Residue replacements in a minibinder against a bacterial DUF3024 protein

The target is a bacterial DUF3024 domain-containing protein.

Target sequence: MLTQQRADQLIKLAKEALARECVTWQENQRQEEMVIAVEDRGMQFLFSMKRNPHEITAQLRTRDRHIPLARIDNAAQHVNPDGNVLRGPHLHWYREGEGLAWAEAIDWYDVARPMDTLVKFLDLIGTRFPAGLQEALL

Starting binder: QLSSNYSAEFFEEVANYIEAVRGFLSGDGTQYKDEDGNIITFPTDQELADYFAENPEAAVFKLEQLLEDDDLFESDREVAEEFLREFRQ

Backbone model:
Amino acid sequence: MLTQQRADQLIKLAKEALARECVTWQENQRQEEMVIAVEDRGMQFLFSMKRNPHEITAQLRTRDRHIPLARIDNAAQHVNPDGNVLRGPHLHWYREGEGLAWAEAIDWYDVARPMDTLVKFLDLIGTRFPAGLQEALL
Amino acid sequence: QLSSNYSAEFFEEVANYIEAVRGFLSGDGTQYKDEDGNIITFPTDQELADYFAENPEAAVFKLEQLLEDDDLFESDREVAEEFLREFRQ
Repeated sequence: MLTQQRADQLIKLAKEALARECVTWQENQRQEEMVIAVEDRGMQFLFSMKRNPHEITAQLRTRDRHIPLARIDNAAQHVNPDGNVLRGPHLHWYREGEGLAWAEAIDWYDVARPMDTLVKFLDLIGTRFPAGLQEALL
Repeated sequence: QLSSNYSAEFFEEVANYIEAVRGFLSGDGTQYKDEDGNIITFPTDQELADYFAENPEAAVFKLEQLLEDDDLFESDREVAEEFLREFRQ
């Protein structure tokens, strides 16, 4: 379990995917990249992504203890711990003691523009692909 | 016998892992379906971890279910198998 202060720090850190070549984001395929903090290479993360014409899912978690820090998805329904129901694209942030139980609606998620959606999420979690990231065509 | 040999931190790690993998593969759910098909709702990972601490066989069952999922990354298969080995020691 992470303190909230530590989790917020890990989410904000500048991070780089370790891929040495441009990553092509394929449709209907699960892909995962190892990510490190730029200022502390011992801090390792896994970034997972998948898409199809109806969904985009992406998640950042810690490598060593599997703690999910952030995820976007559009599961048909999500119920927050306070009973609030979300019925559309949403973003989960880690909350100490609660993991990813809480979500917030997001208005920048668009399955018709998957690269724009993914790049926005990567921005929010401080992560870049130094060798490049591109959408597979057709 | 799956006993209380394991720390609360171990069950927290297992619950975090299961949520991370299930959340990515199938989207979100606060609902846990047990071995008998009953729906149990856990609003937080801590409640799931507490449930596993009291019912370690449920954690074993869920890990075994993940290993049957063809969509699981090979690296996650290795992690799930390592957790199962910890239960079987």

All structures and binding outcomes here are computed predictions, not measurements.

1. The first mutant combines p.Glu19Gln and p.Phe24Asp in helix 1. Binder Glu19 only grazes target Arg71, whereas Phe24 lies against target Arg30, Ser48, Met49, Lys50, Thr57 and Gln59. Predicted association is strongly disfavored relative to the baseline, here the starting design. No reliable bound arrangement emerges. Trading a well-packed ring for a small carboxylate is the likely cost, though Gln19 may contribute.

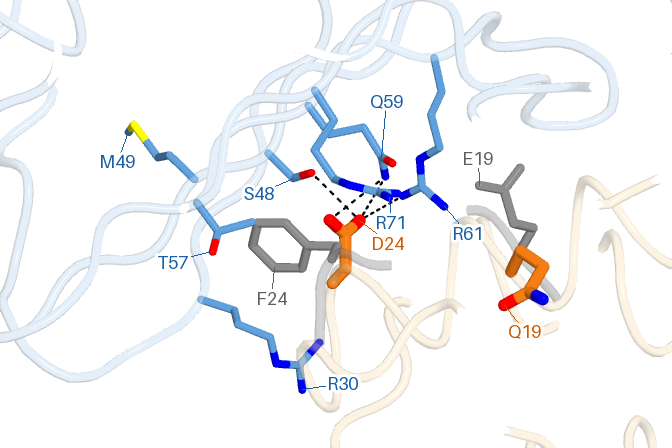
Replacements p.Phe24Asp and p.Glu19Gln, with old side chains gray, new ones orange, and target residues including Arg30, Gln59 and Arg71 blue. Here and below, any dashes link polar atoms that lie close in one sampled model; the text counts only contacts that most of the models share.

2. In helix 2, p.Asp45Asn alters a residue resting on target Glu98 and Gly99. The replacement is predicted to favor binding and joins the baseline. Asn45 hydrogen-bonds to the backbone of target Gly99, and binder Glu19 to that of target Leu100, while binder Asp28 leaves target His78. Removing a negative charge beside Glu98 probably helps.

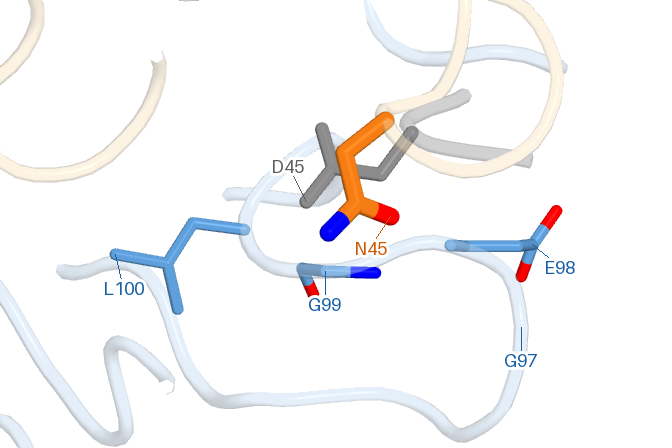
Replacement p.Asp45Asn beside target Gly97, Glu98, Gly99 and Leu100.

3. Next come p.Val21Leu and p.Gly23Ala in helix 1, where Val21 brushes target Arg61 and Gly23 brushes target Gln59 and Arg71. The computed verdict is strongly destabilizing for binding. Ala23 meets target Arg71 and bonds through its backbone to target Lys50, but binder Phe24 and Leu25 lose their backbone bonds to that lysine. Added bulk at either site may unseat the helix.

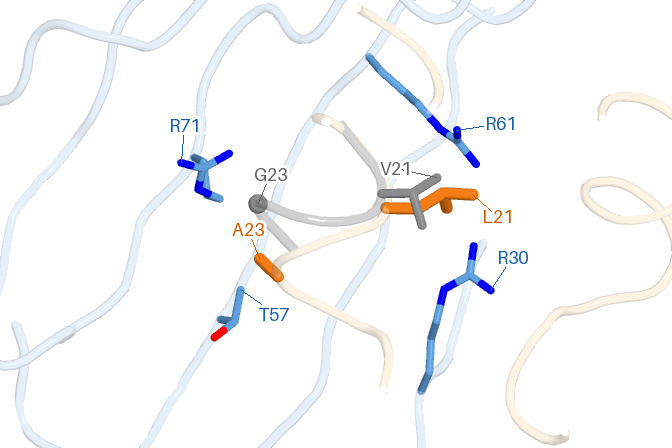
Replacements p.Gly23Ala and p.Val21Leu with target Arg30, Thr57, Arg61 and Arg71.

4. This mutant pairs p.Glu12Lys, at a helix 1 position skimming target Met1, with p.Phe24Asp, which removes the ring lying across the target's strands. Predicted binding drops. Asp24 forms a salt bridge with target Arg30 and hydrogen bonds with Ser48 and Gln59, but sits near the target's acidic Glu32. These polar contacts seem a poor substitute for aromatic packing, although Lys12 could share the blame.

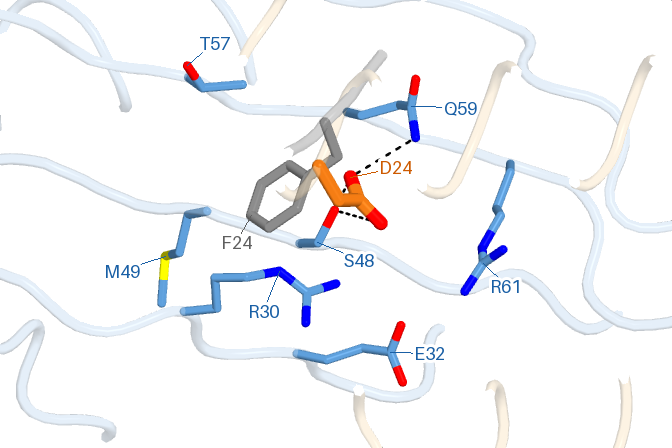
Replacement p.Phe24Asp among target Arg30, Glu32, Ser48 and Gln59.

5. In helix 2, p.Gln46Glu changes a residue in marginal contact with target Met1 and Gly97. Modelled association is on par with the baseline, so Gln46 stays. Glu46 settles against Gly97, and binder Glu13 gains a salt bridge to target Arg65, apparently without net benefit.

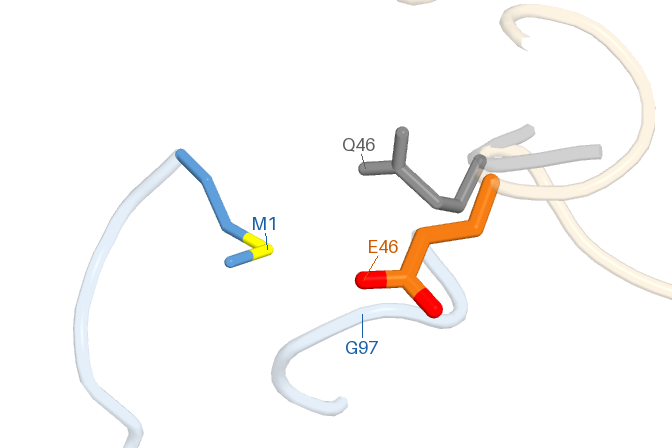
Replacement p.Gln46Glu near target Met1 and Gly97.

6. Here p.Phe73Leu accompanies p.Phe83His. Binder Phe73, in a loop, covers target Arg30, Gln31 and Glu32, while Phe83 in helix 4 leans on target His66. The pair is predicted to be unfavorable for binding. Leu73 no longer reaches Gln31, and His83 finds no lasting partner, so reduced packing at either site is a plausible cause.

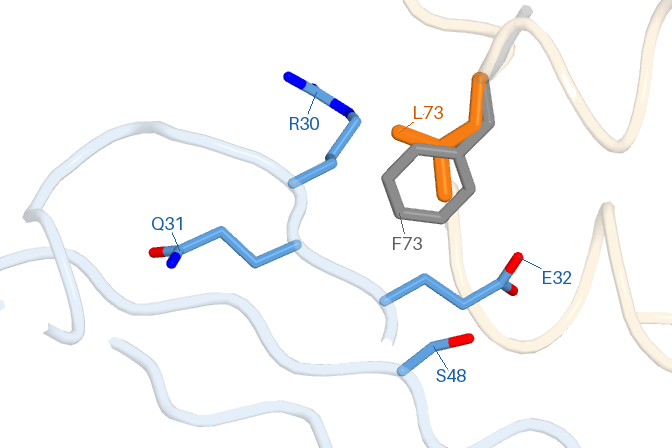
Replacement p.Phe73Leu with target Arg30, Gln31, Glu32 and Ser48.

7. The replacements p.Tyr6Val in helix 1 and p.Lys62Leu in helix 3 affect residues with no persistent target contact. They are computed to stabilize binding, and both enter the baseline. Neither new side chain engages the target, so the contacts do not explain the gain. An effect on the binder's own fold is possible.

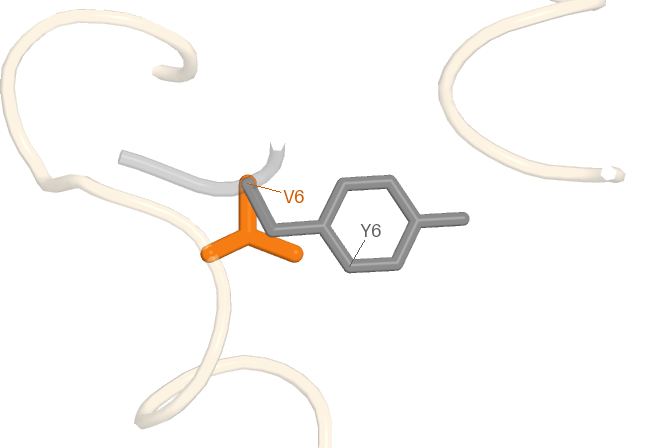
Replacement p.Tyr6Val, with no target residue near enough to draw.

8. This mutant carries p.Glu19Val and p.Gln46Val. Binder Glu19 hydrogen-bonds to the backbone of target Leu100, and Gln46 now makes a backbone-to-backbone bond with target Gly97. Expected binding falls. Both bonds disappear, leaving Val19 grazing target Pro68 and Val46 resting on Gly97. Valine lacks a polar group and its branching may shift the backbone, either of which could loosen the hold on this target loop.

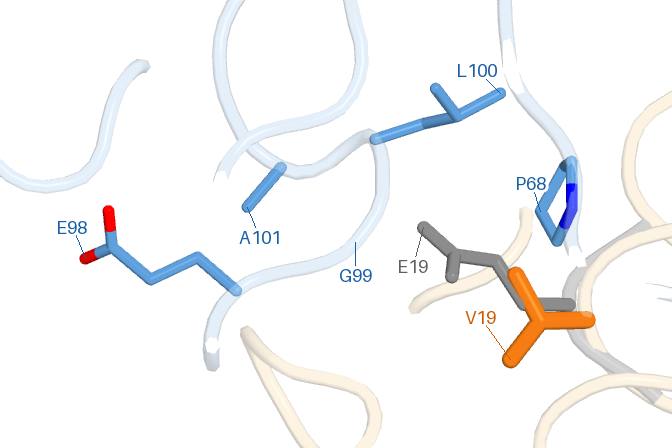
Replacement p.Glu19Val near target Pro68, Gly99 and Leu100.

9. In helix 1, p.Phe11Leu alters a residue that does not steadily engage the target. Predicted association matches the baseline, and the replacement is not kept. Leu11 is equally uninvolved, suggesting that either hydrophobic side chain serves here.

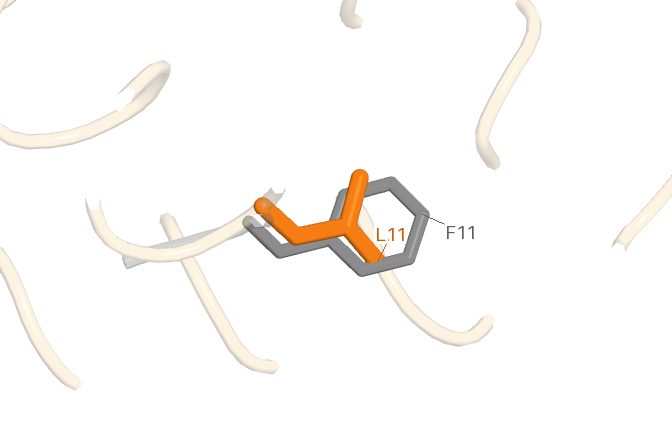
Replacement p.Phe11Leu, with no target residue within drawing range.

10. The next pair is p.Ala20Met and p.Phe24Leu. Binder Ala20 sits on target Pro68 with its backbone bonded to target Gln59, and Phe24 spans its strand patch. The combination is modelled as unfavorable for binding. Met20 contacts target Gln59, Arg61 and Pro68 but loses the backbone bond, and Leu24 packs against only target Ser48 and Gln59. Leucine probably covers too little surface, methionine may crowd its site, or both.

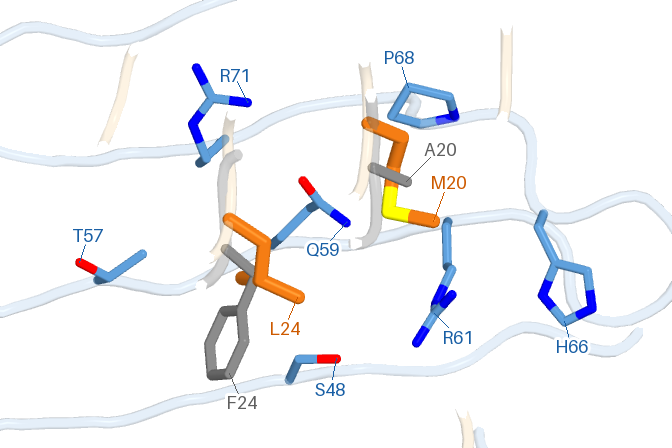
Replacements p.Phe24Leu and p.Ala20Met with target Ser48, Gln59, Arg61 and Pro68.

11. Now p.Glu12Met comes with p.Gly27Asn. Binder Glu12 lies against target Met1, and loop residue Gly27 skims target Arg71, Asp73 and Ala75. The predicted effect on binding is destabilizing. Met12 adds target Gly97, and Asn27 bonds to target Glu55 and rests on Ala75. However, binder Glu13, Asn16 and Glu19 lose contacts with target Arg65, Ile67 and Leu100, respectively, suggesting that helix 1 shifts.

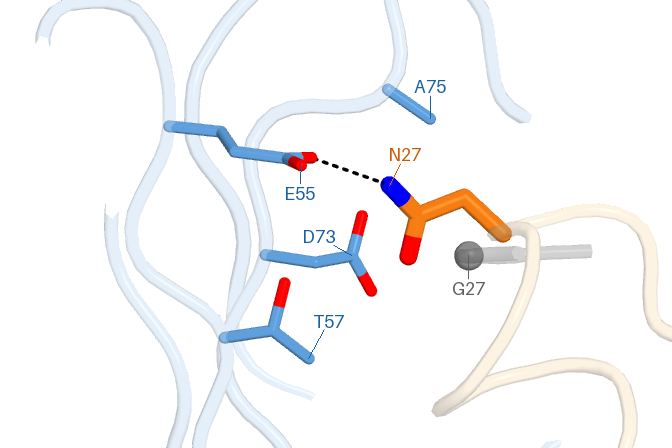
Replacement p.Gly27Asn beside target Glu55, Thr57, Asp73 and Ala75.

12. In helix 1, p.Arg22Tyr and p.Ser26Tyr replace an arginine with no stable target contact and a serine that brushes target Lys50. Predicted binding rises, and both tyrosines join the baseline. Neither engages the target more than its predecessor. Binder Glu19 gains packing against target Gly99, but the contacts otherwise leave the improvement unexplained.

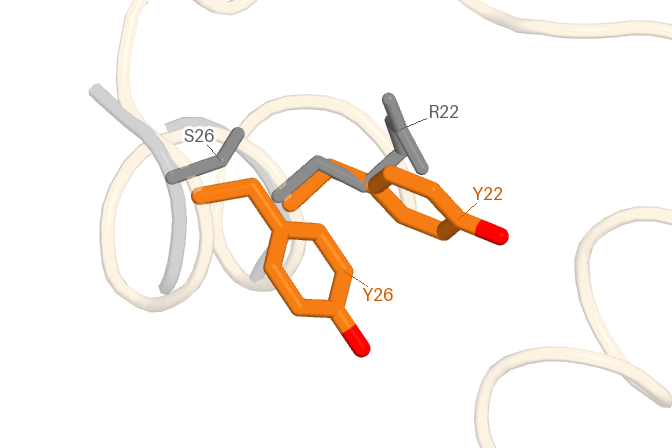
Replacements p.Ser26Tyr and p.Arg22Tyr, with no target residue close enough to show.

13. In helix 4, p.Asp76Glu lengthens a side chain that forms a salt bridge with target Arg61 near target Glu32. Computed association is disfavored relative to the baseline. Glu76 pairs with both target Arg30 and Arg61 and remains near Glu32, while binder Glu19 comes off target Pro68. The longer acid may fit less well despite its extra salt bridge.

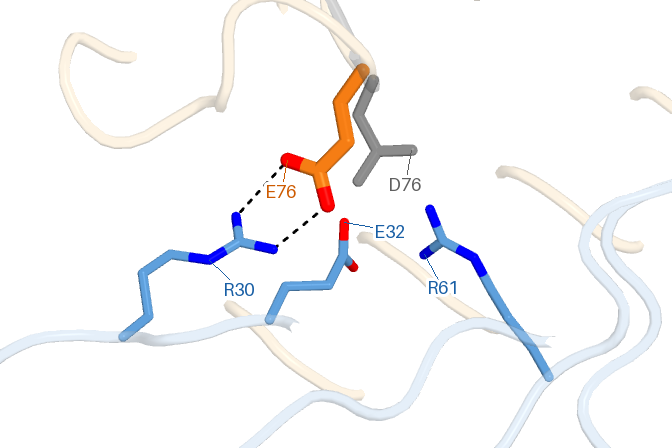
Replacement p.Asp76Glu among target Arg30, Glu32 and Arg61.

14. This mutant combines p.Phe11Leu, at a position without steady target contact, and p.Tyr26Ser, where the tyrosine grazes target Lys50. The pair is predicted to be neutral for binding and is not retained. Neither position changes its contacts. Binder Asp69 takes over from Asp71 in pairing with target Arg30, perhaps an even exchange.

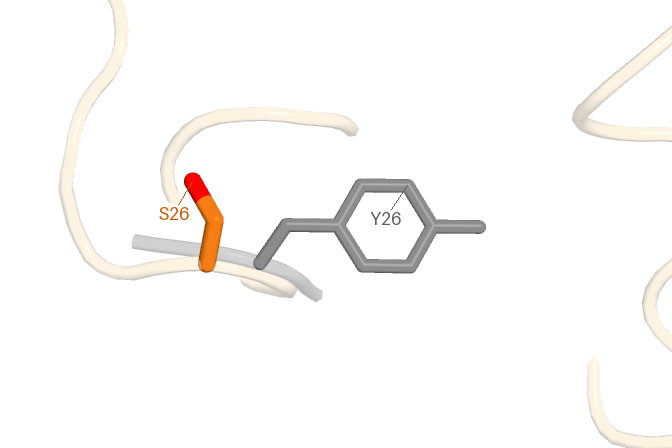
Replacement p.Tyr26Ser, with no target residue near enough to appear.

15. In the binder's loops, p.Pro43Met accompanies p.Phe73Asn. Pro43 lightly touches target Pro81 and Ala101, while Phe73 covers target Arg30 through Glu32. The computed verdict is neutral, and the baseline stands. Met43 nestles against target Val79 and Pro81, and Asn73 hydrogen-bonds to Glu32. These gains may offset the lost ring, but the two effects cannot be separated.

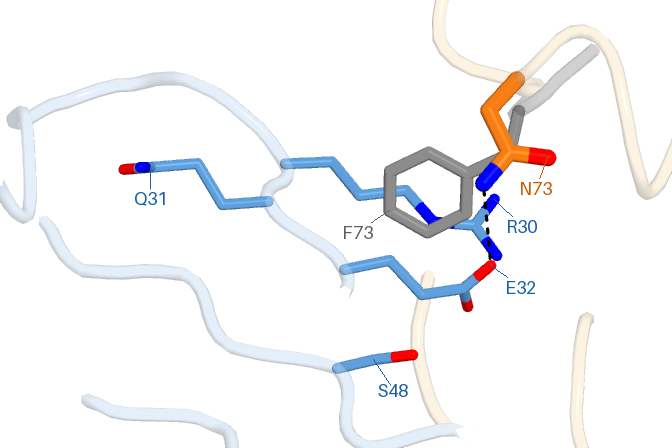
Replacement p.Phe73Asn with target Arg30, Gln31, Glu32 and Ser48.

16. On its own, p.Tyr26Ser removes the ring that brushes target Lys50. Predicted binding stays level, so the baseline keeps Tyr26. Ser26 has no lasting target contact, and binder Asp69 again replaces Asp71 at target Arg30. Tyr26 thus looks dispensable, pointing to Tyr22 as the likelier source of the gain in mutant 12.

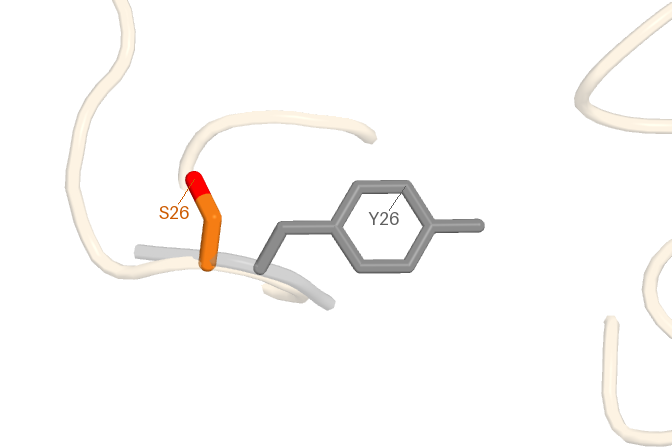
Replacement p.Tyr26Ser alone, with no target residue within drawing range.

The best design is mutant 12, which carries p.Tyr6Val, p.Arg22Tyr, p.Ser26Tyr, p.Asp45Asn and p.Lys62Leu. Its predicted binding is far better than that of the starting design, and its interface is modelled with confidence.

Final binder: QLSSNVSAEFFEEVANYIEAVYGFLYGDGTQYKDEDGNIITFPTNQELADYFAENPEAAVFLLEQLLEDDDLFESDREVAEEFLREFRQ

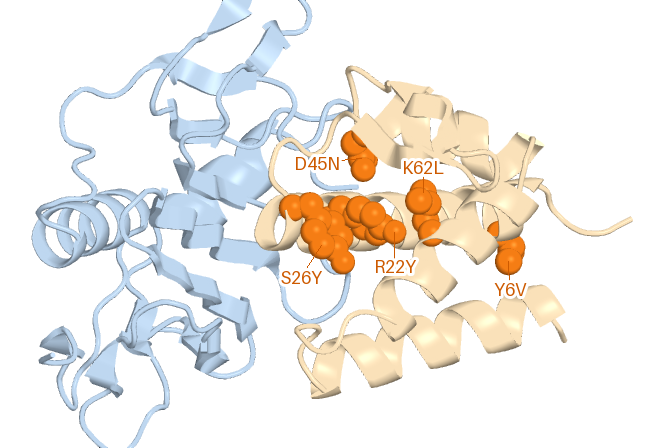
The final complex, with the target pale blue, the binder pale orange, and side chains that differ from the start as orange spheres.

The predictions favor a binder whose first helix lays an aromatic ring, Phe24, across the target strands around Ser48 and Gln59, with backbone bonds from positions 24 and 25 to target Lys50. Alongside it, they appear to prefer small residues at 20 and 23, and Glu19 reaching the backbone of target Leu100, although all these preferences come from paired replacements. Single replacements support neutral Asn45 over aspartate beside target Glu98, and the short Asp76 over glutamate at target Arg61.

Binder Tyr17, Val79 and Phe83 supply hydrophobic packing around target His66. Binder Phe73 covers target Arg30 through Glu32, though asparagine is tolerated there in company with Met43. Positions off the interface also seem to matter, as with Val6 and Leu62 together and probably Tyr22. The predictions argue against shrinking or charging position 24, adding bulk on the target-facing side of helix 1 near it, and gaining a salt bridge or hydrogen bond at the expense of that helix's existing contacts.